The target is the DUF2200 domain-containing protein of Cyclobacterium qasimii.

Target sequence: MHQVIEWLTGYDEKQQQALIASKATFETFFQQATLNPNVHLIKGLICGYRVEEITNQLTQQVRWLNKLVDELAKGKKMEKIMRVN

Starting antibody Fv, numbered sequentially along each chain: VH: DVQLQESGPSLVKPSQTLSLTCSVTGDLILVFQASWIRKFPGNRLEYMGYVKSDGKTYYNPSLKSRISITRDTSKNQYYLDLNSVTTEDTATYYCANRNGNYWGQGTLVTVSA VL: DIVLTQSPATLSVTPGNSVSLSCRASQSIGYMLHWYQQKSHESPRLLIKYTRWLVSGIPSRFSGSGSGTDFTLSINSVETEDFGMYFCQQAYTEIPTFGGGTKLEIK

A model of the two together, with the target as the first chain:
Amino acid sequence: MHQVIEWLTGYDEKQQQALIASKATFETFFQQATLNPNVHLIKGLICGYRVEEITNQLTQQVRWLNKLVDELAKGKKMEKIMRVN
Amino acid sequence: DVQLQESGPSLVKPSQTLSLTCSVTGDLILVFQASWIRKFPGNRLEYMGYVKSDGKTYYNPSLKSRISITRDTSKNQYYLDLNSVTTEDTATYYCANRNGNYWGQGTLVTVSA
Amino acid sequence: DIVLTQSPATLSVTPGNSVSLSCRASQSIGYMLHWYQQKSHESPRLLIKYTRWLVSGIPSRFSGSGSGTDFTLSINSVETEDFGMYFCQQAYTEIPTFGGGTKLEIK
């Protein structure tokens, strides 16, 4: 879990725990995040929407997170979740 | 919101170490990752390096032998040390968060004999 | 190092007209390109991140486009407060690099 979040956002485990403990909103969570350069390789459906087609910035960021977490929950291997160029 | 303030000397002699402090206040400072950027005369910007919350540092290769970025998490302060300066290190120095949302006001440092 | 080439170096415009500023990368950087504004005596201000995402509080007359190696910042109906320097910055590598800047000045 924390490895996927770190790949997406640049937050290490300690930062993730601080954000969870503060009950940060998704807007606050993504405000200081440093997105992985390969986020554009995240494609597919989550909650009925193709993530690559979402135009709203915050919505797309949240759906990227949801997509990767769903892949992890479905047993996808970490090297497939962490997109490489 | 996060507020950043650079402080330190405005004049440094060649061969000395340039030392600056970035003081950080505001929300969610525990997740803050400090970066240092400088602007030379003539409007050229250079990203110098950054420090992650775990203390791991990443430096511009052009500066790697001379640069040190450190922090004091108890004071919410981040430090830039640049060793063996020359007149070519004269610039306005900024601290900023890693993703560029928040910047300090900048401090001009002149390196002159 | 990834070199960013901004053109033109200086752009003179009458307020009310629209302009486009170019940033070209020496290799593909995907969408990992940010735009900053810097007015005289101010710190850089992030306008656009990741090619096209308008930062909160930035006027909608600013927009960004492009991908790979060619990127454009567009200002629709330039206002007097828009004059100053504009920099692109790649966020593809661990240590980012900046373009040389475009000065936007009143014609």

Every structure and effect described here is a prediction, and none rests on binding measurements.

With the starting design as the reference, what does heavy Asp27Tyr + Phe32Leu do? Predicted binding is much weaker. Both original CDR-H1 residues only graze target Gln32, with heavy Phe32 also brushing target Gln15, and the mutant has no reliable pose. Such light contacts do not explain the loss.

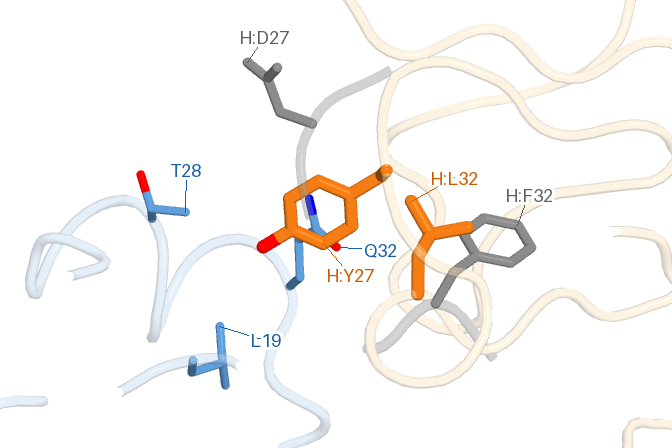
Heavy Asp27Tyr + Phe32Leu near target Leu19, Thr28 and Gln32, with old side chains gray, new ones orange and target residues blue. In every panel, a dashed line is a polar contact in that particular model; the text follows the consensus of the predictions, so the two can differ.

How does heavy Leu30Lys + Phe32Arg fare? It too is predicted to bind much more weakly. Heavy Leu30 rests on Ala18 in a target helix, while the mutant cannot be placed with confidence. Two positive charges may be poor substitutes for hydrophobic side chains in this loop.

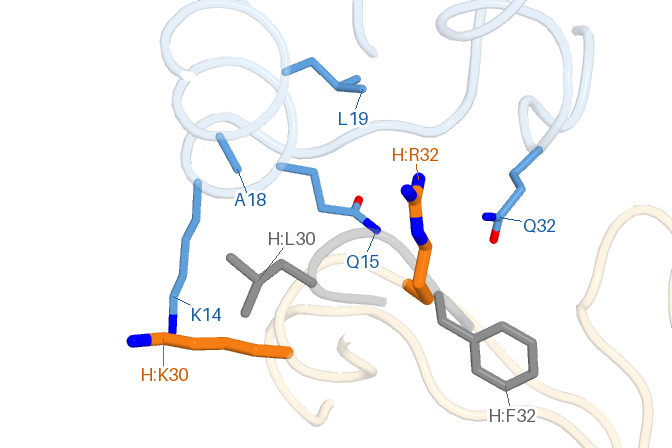
Heavy Leu30Lys + Phe32Arg, overlaid on the reference pose, with target Lys14, Gln15, Ala18, Leu19 and Gln32.

What follows from heavy Val31Ile + light Met32Leu? Predicted binding weakens. In the reference, heavy Val31 nestles against target Tyr11, Gln15 and Leu19, and light Met32 in CDR-L1 lies on target Pro37. Both mutations preserve hydrophobic character, yet the pose becomes uncertain and neither can be singled out.

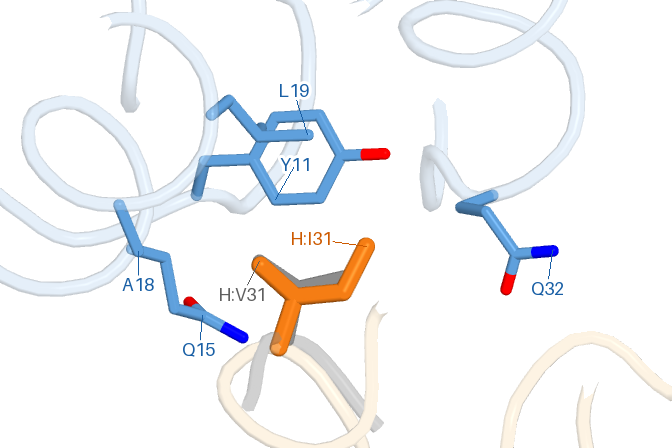
Heavy Val31Ile among target Tyr11, Gln15, Ala18, Leu19 and Gln32.

What about heavy Ser53Gln + Tyr102Met? Weaker binding is predicted, with no dependable pose. Heavy Ser53 in CDR-H2 hydrogen-bonds to target Asp12, and heavy Tyr102 in CDR-H3 to target Gln31. Glutamine may be too long for the first role, and methionine lacks a hydroxyl for the second.

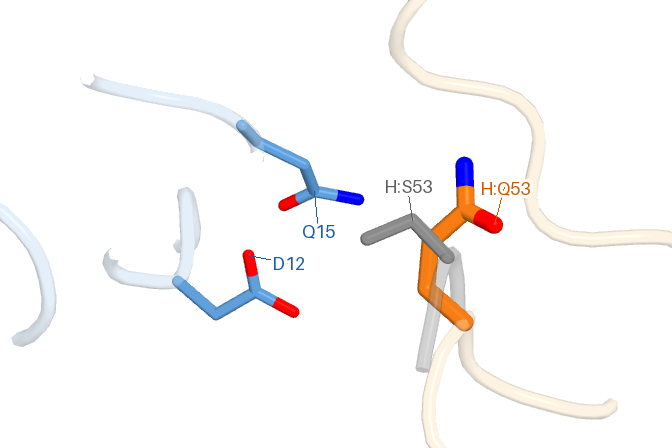
Heavy Ser53Gln beside target Asp12 and Gln15.

How does heavy Tyr102Thr + light Trp53Ile compare? The mutant's predicted binding is weaker. Light Trp53 in CDR-L2 spans target Leu35, Gln57, Gln61 and Trp64, whereas isoleucine reaches only Gln57. Heavy Thr102 loses hold of target Gln31, and the salt bridge from heavy Lys52 to target Glu6 disappears. The smaller side chains seem unable to cover what the rings do.

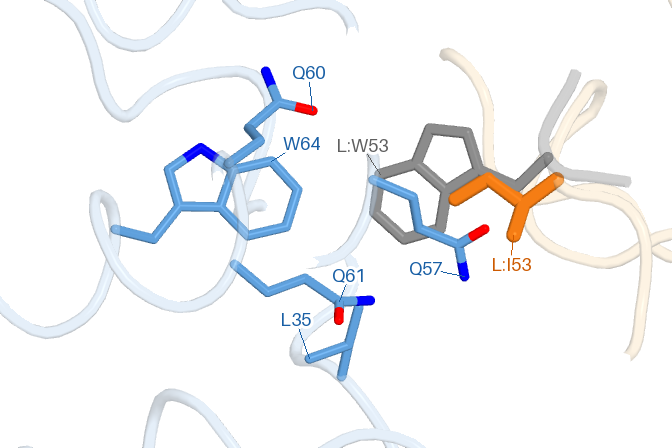
Light Trp53Ile with target Leu35, Gln57, Gln60, Gln61 and Trp64.

What is the effect of heavy Leu30Ile + light Lys49Gln? Predicted binding is stronger, and this mutant becomes the reference. Heavy Ile30 keeps the packing on target Ala18 and adds a backbone hydrogen bond to target Gln15. In the light framework, Lys49 only skims target Gln57, while the neutral amide of Gln49 hydrogen-bonds to it. Either mutation could supply the gain.

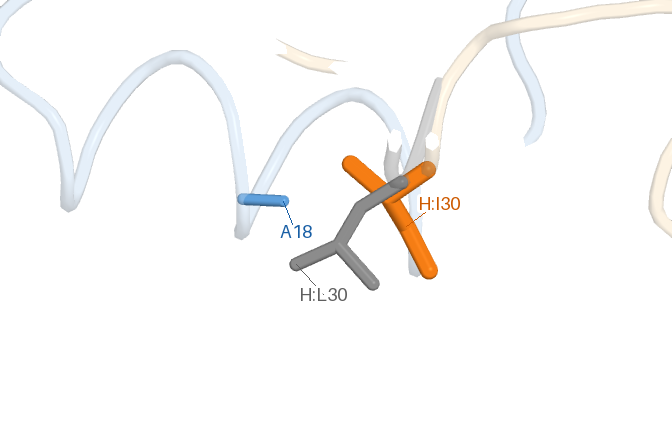
Heavy Leu30Ile next to target Ala18.

Where does heavy Arg98Pro + light Tyr92Lys lead? It leads to weaker predicted binding. Heavy Arg98 in CDR-H3 leans on target Thr34 and light Tyr92 in CDR-L3 on target Pro37, but their replacements hardly reach these loop residues. Heavy Gln33 and Asn101 also lose hydrogen bonds to the target backbone. An aromatic face probably suits the target's proline ring better than lysine does.

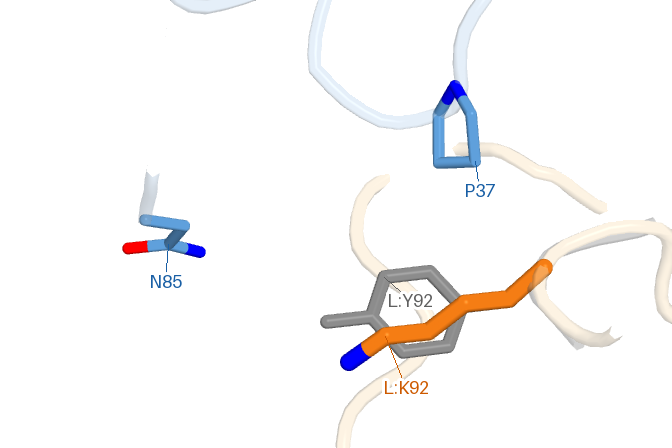
Light Tyr92Lys with target Pro37 and Asn85.

What happens with light Met32His + Arg52Tyr? Binding is predicted to be far weaker. Light His32 still lies on target Pro37. Light Arg52 in CDR-L2, however, hydrogen-bonds to target Gln60 and the backbone of target Thr55, while tyrosine merely brushes target Gln57. Losing arginine's long reach and multiple donors is a plausible cause, though the histidine may contribute.

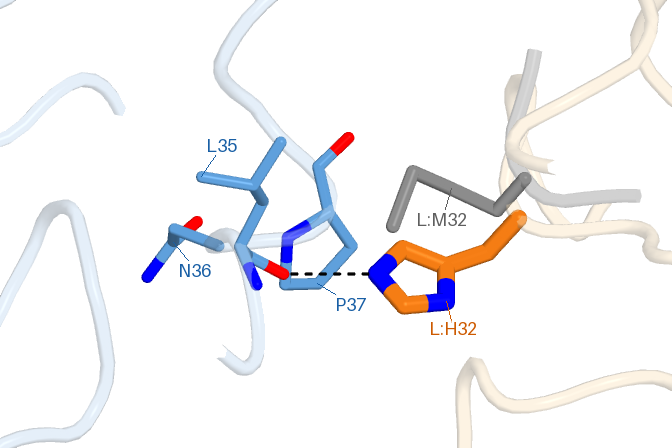
Light Met32His near target Leu35, Asn36 and Pro37.

What comes of heavy Phe32Met + light Tyr50Asp? Predicted binding again becomes much weaker. Heavy Met32 is as marginal a contact as the phenylalanine. Light Tyr50 in CDR-L2 packs against target Leu35 and hydrogen-bonds to its backbone, and aspartate does neither. Light Trp53 also leaves that leucine, and light Arg52 loses target Gln60. A charge beside the leucine may be costly, or heavy Phe32 may be needed to shape its own loop.

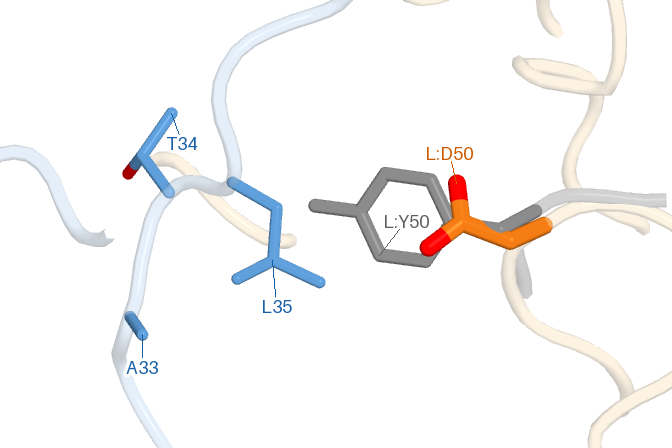
Light Tyr50Asp beside target Ala33, Thr34 and Leu35.

How does heavy Arg98Asn + light Trp53Gln turn out? The prediction is weaker binding. Light Gln53 hydrogen-bonds to target Gln57, Gln60 and Gln61, but gives up tryptophan's packing on target Leu35 and Trp64. Heavy Asn98 loses target Thr34, and hydrogen bonds from heavy Val31, Gln33 and Asn101 vanish. The new polar contacts apparently cannot offset these losses.

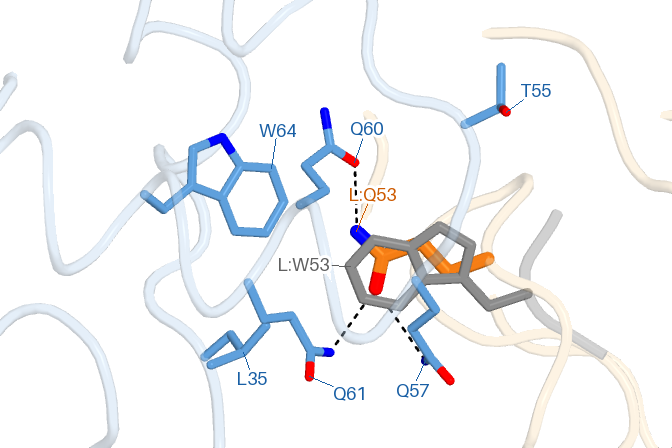
Light Trp53Gln with target Leu35, Thr55, Gln57, Gln60, Gln61 and Trp64.

What does heavy Ser53Lys + Arg98Ser do? It leaves predicted binding far weaker and the pose unresolved. In the reference, heavy Ser53 hydrogen-bonds to target Asp12 and Gln15. Lysine might seem a natural partner for the aspartate, but like glutamine it may not fit. Heavy Ser98 may also be too short for target Thr34.

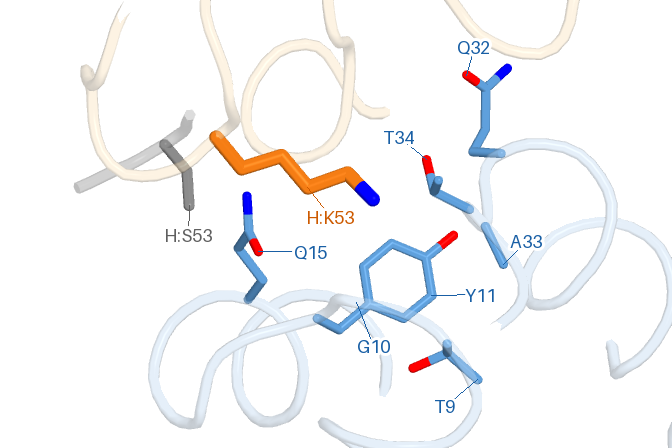
Heavy Ser53Lys with target Thr9, Gly10, Tyr11, Gln15, Gln32, Ala33 and Thr34.

And heavy Val31Asn + Arg98Asn? Much weaker binding is predicted, and no trustworthy pose emerges. Heavy Val31 sits among target Tyr11, Gln15, Leu19 and Gln32, a partly hydrophobic site that probably disfavors a polar amide. The mutant also lacks the arginine that rests on target Thr34.

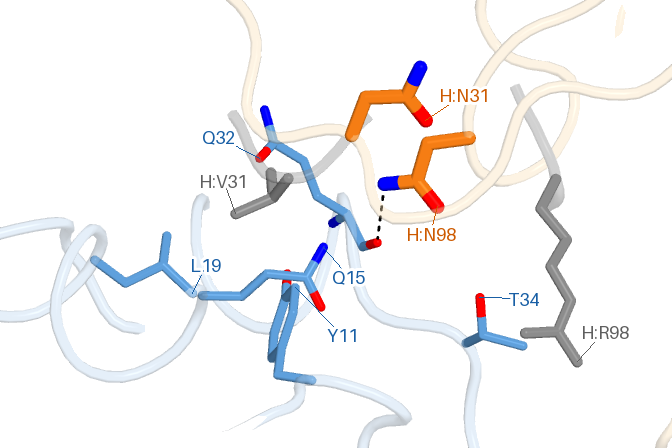
Heavy Val31Asn + Arg98Asn with target Tyr11, Gln15, Leu19, Gln32 and Thr34.

What results from heavy Val31Ile + light Tyr31Met? Predicted binding strengthens, making this the new reference. Heavy Ile31 keeps all of valine's contacts, including the backbone hydrogen bond to target Gln15. In CDR-L1, light Tyr31 lies on target His40, whereas the flexible methionine settles on target Trp64. The gain cannot be assigned to one mutation, but it suggests that light Met32Leu was the liability in the earlier mutant with heavy Ile31, although the background also differs.

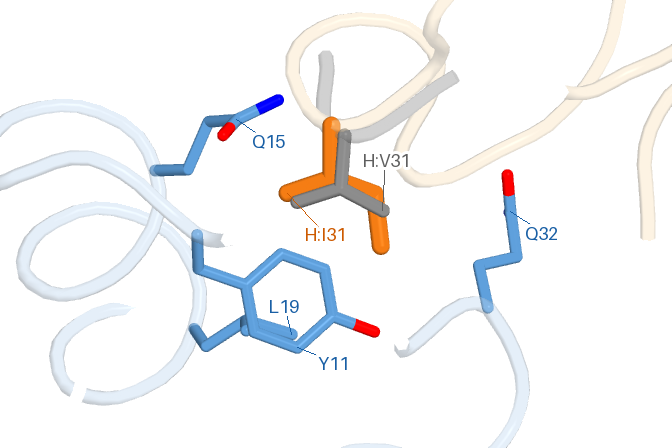
Heavy Val31Ile among target Tyr11, Gln15, Leu19 and Gln32.

How does heavy Ile31Tyr + light Met32Trp perform? Its predicted binding is much weaker, with no credible pose. Large rings replace the side chains that fit against target Tyr11 and Leu19 on one side and target Pro37 on the other. Crowding at either site is a reasonable inference.

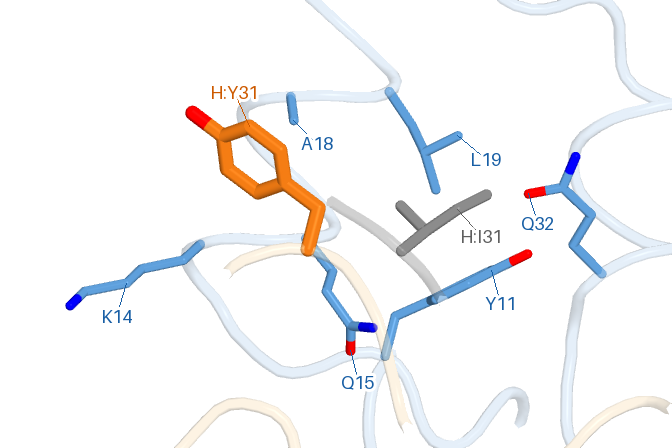
Heavy Ile31Tyr with target Tyr11, Lys14, Gln15, Ala18, Leu19 and Gln32.

What changes with heavy Asn97Gln + light Arg52His? Binding is predicted to weaken. Heavy Asn97 in CDR-H3 hydrogen-bonds to target Gln32 and light Arg52 to target Gln60, and neither replacement keeps a steady contact. The pose shifts, with heavy Arg98 moving from target Thr34 to Gln32 and heavy Ile31 leaving target Leu19. These hydrogen bonds may depend on side-chain length.

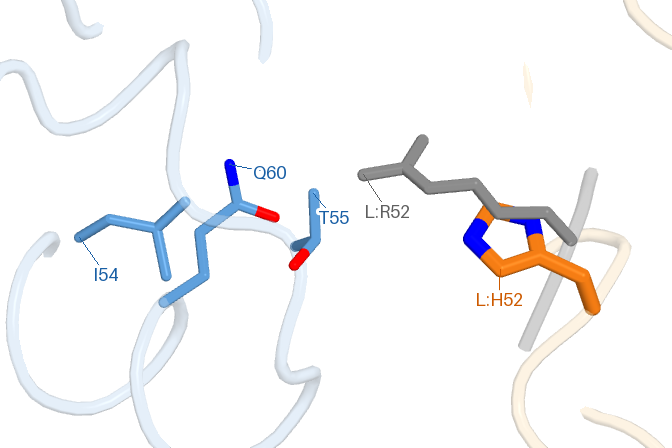
Light Arg52His near target Ile54, Thr55 and Gln60.

What is the outcome of heavy Asn101Ala + light Tyr50Ser? Predicted binding is essentially unchanged, and the reference stays. Heavy Asn101 in CDR-H3 has little contact to lose. Light Ser50 gives up tyrosine's packing and hydrogen bond at target Leu35, perhaps offset by new bonds from heavy Ile30 and Ser53 to target Gln15. The tyrosine thus looks dispensable here, so the earlier loss with aspartate more likely reflects its charge or the accompanying heavy Phe32Met.

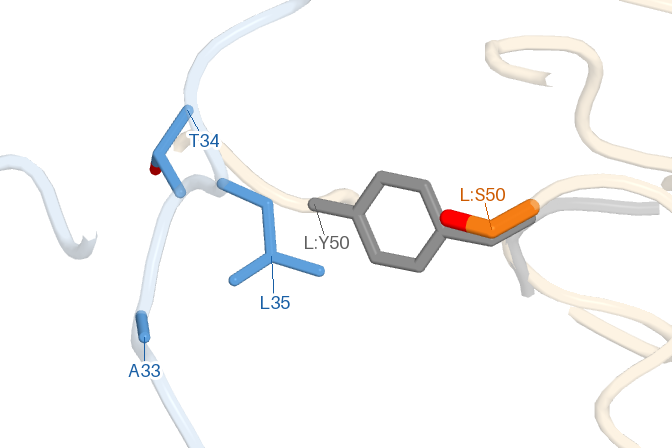
Light Tyr50Ser beside target Ala33, Thr34 and Leu35.

How about heavy Arg98Gly + Asn99His? This mutant is weaker in predicted binding. In CDR-H3, heavy Asn99 hydrogen-bonds to the backbone of target Gln31, Gln32 and Ala33, and histidine keeps the bonds to Gln31 and Ala33. Heavy Gly98 scarcely meets target Thr34, and heavy Gln33 loses its bond to target Gln15. Removing the arginine, which may also loosen the loop, is a likely contributor.

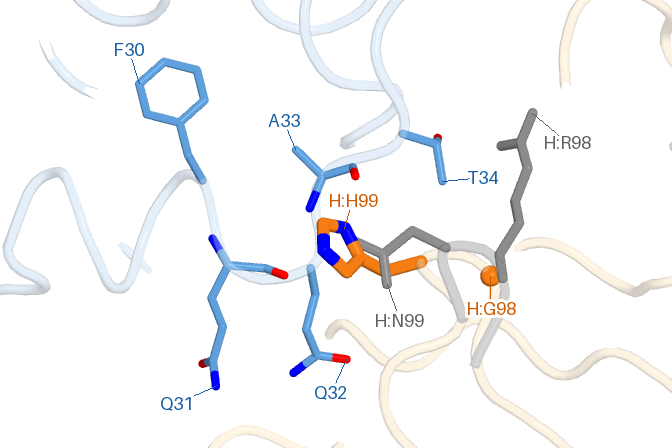
Heavy Arg98Gly + Asn99His with target Phe30, Gln31, Gln32, Ala33 and Thr34.

What does heavy Asn99Ala + light Gly30His do? Stronger binding is predicted, and the mutant becomes the reference. Heavy Ala99 sheds asparagine's hydrogen bonds but still packs against target Gln32. In CDR-L1, light His30 reaches target His40, where glycine offers no steady contact. Heavy Ile30 and Asn101 regain hydrogen bonds, and light Arg52 packs against target Thr55. The added packing may outweigh the lost bonds, though neither mutation is tested alone.

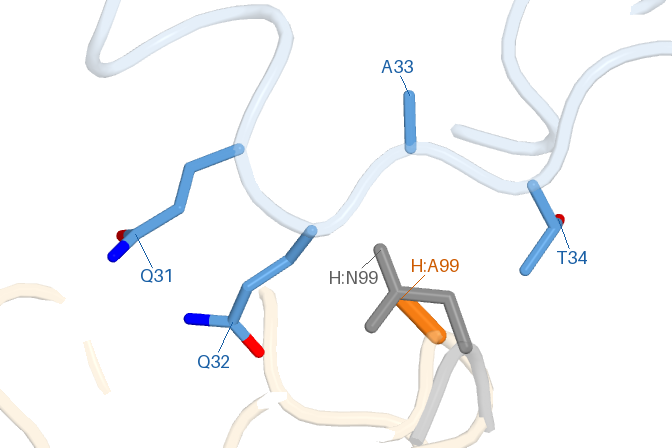
Heavy Asn99Ala with target Gln31, Gln32, Ala33 and Thr34.

This last reference is the best design overall, with a confidently modelled interface and much stronger predicted binding than the start. It carries heavy Leu30Ile + Val31Ile + Asn99Ala and light Gly30His + Tyr31Met + Lys49Gln.

Final sequence: VH: DVQLQESGPSLVKPSQTLSLTCSVTGDLIIIFQASWIRKFPGNRLEYMGYVKSDGKTYYNPSLKSRISITRDTSKNQYYLDLNSVTTEDTATYYCANRAGNYWGQGTLVTVSA VL: DIVLTQSPATLSVTPGNSVSLSCRASQSIHMMLHWYQQKSHESPRLLIQYTRWLVSGIPSRFSGSGSGTDFTLSINSVETEDFGMYFCQQAYTEIPTFGGGTKLEIK

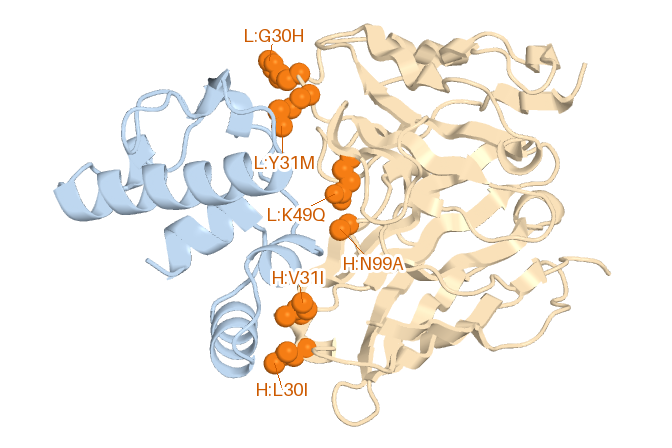
The final complex, with the target pale blue, the binder pale orange and side chains that differ from the start as orange spheres.

So what does this target want from a binder? Since all mutations come in pairs, single-position preferences are inferences. Around target Tyr11, Gln15, Ala18 and Leu19, the predictions favor medium-sized aliphatic residues at heavy 30 and 31, with a small serine at heavy 53 for target Asp12 and heavy Lys52 opposite target Glu6. Along target Gln31 to Thr34, they favor heavy Asn97, Arg98 and Tyr102, with alanine sufficient at heavy 99.

On the light chain, they favor Trp53 across target Leu35 and the helix bearing Trp64, Arg52 donating hydrogen bonds to target Gln60 and nearby backbone, and Met32 and Tyr92 against target Pro37. Light His30 and Met31 add packing on target His40 and Trp64. Light Gln49 arrives with a gain, though its hydrogen bond is not evident in the final model.

The predictions disfavor lysine at heavy 30, polar or bulky residues at heavy 31, long side chains at heavy 53, aspartate at light 50 and trading away light Trp53's broad ring. Every mutant that replaces heavy Phe32, heavy Arg98 or light Met32 is predicted to bind more weakly, so even a residue with little direct contact can be worth keeping.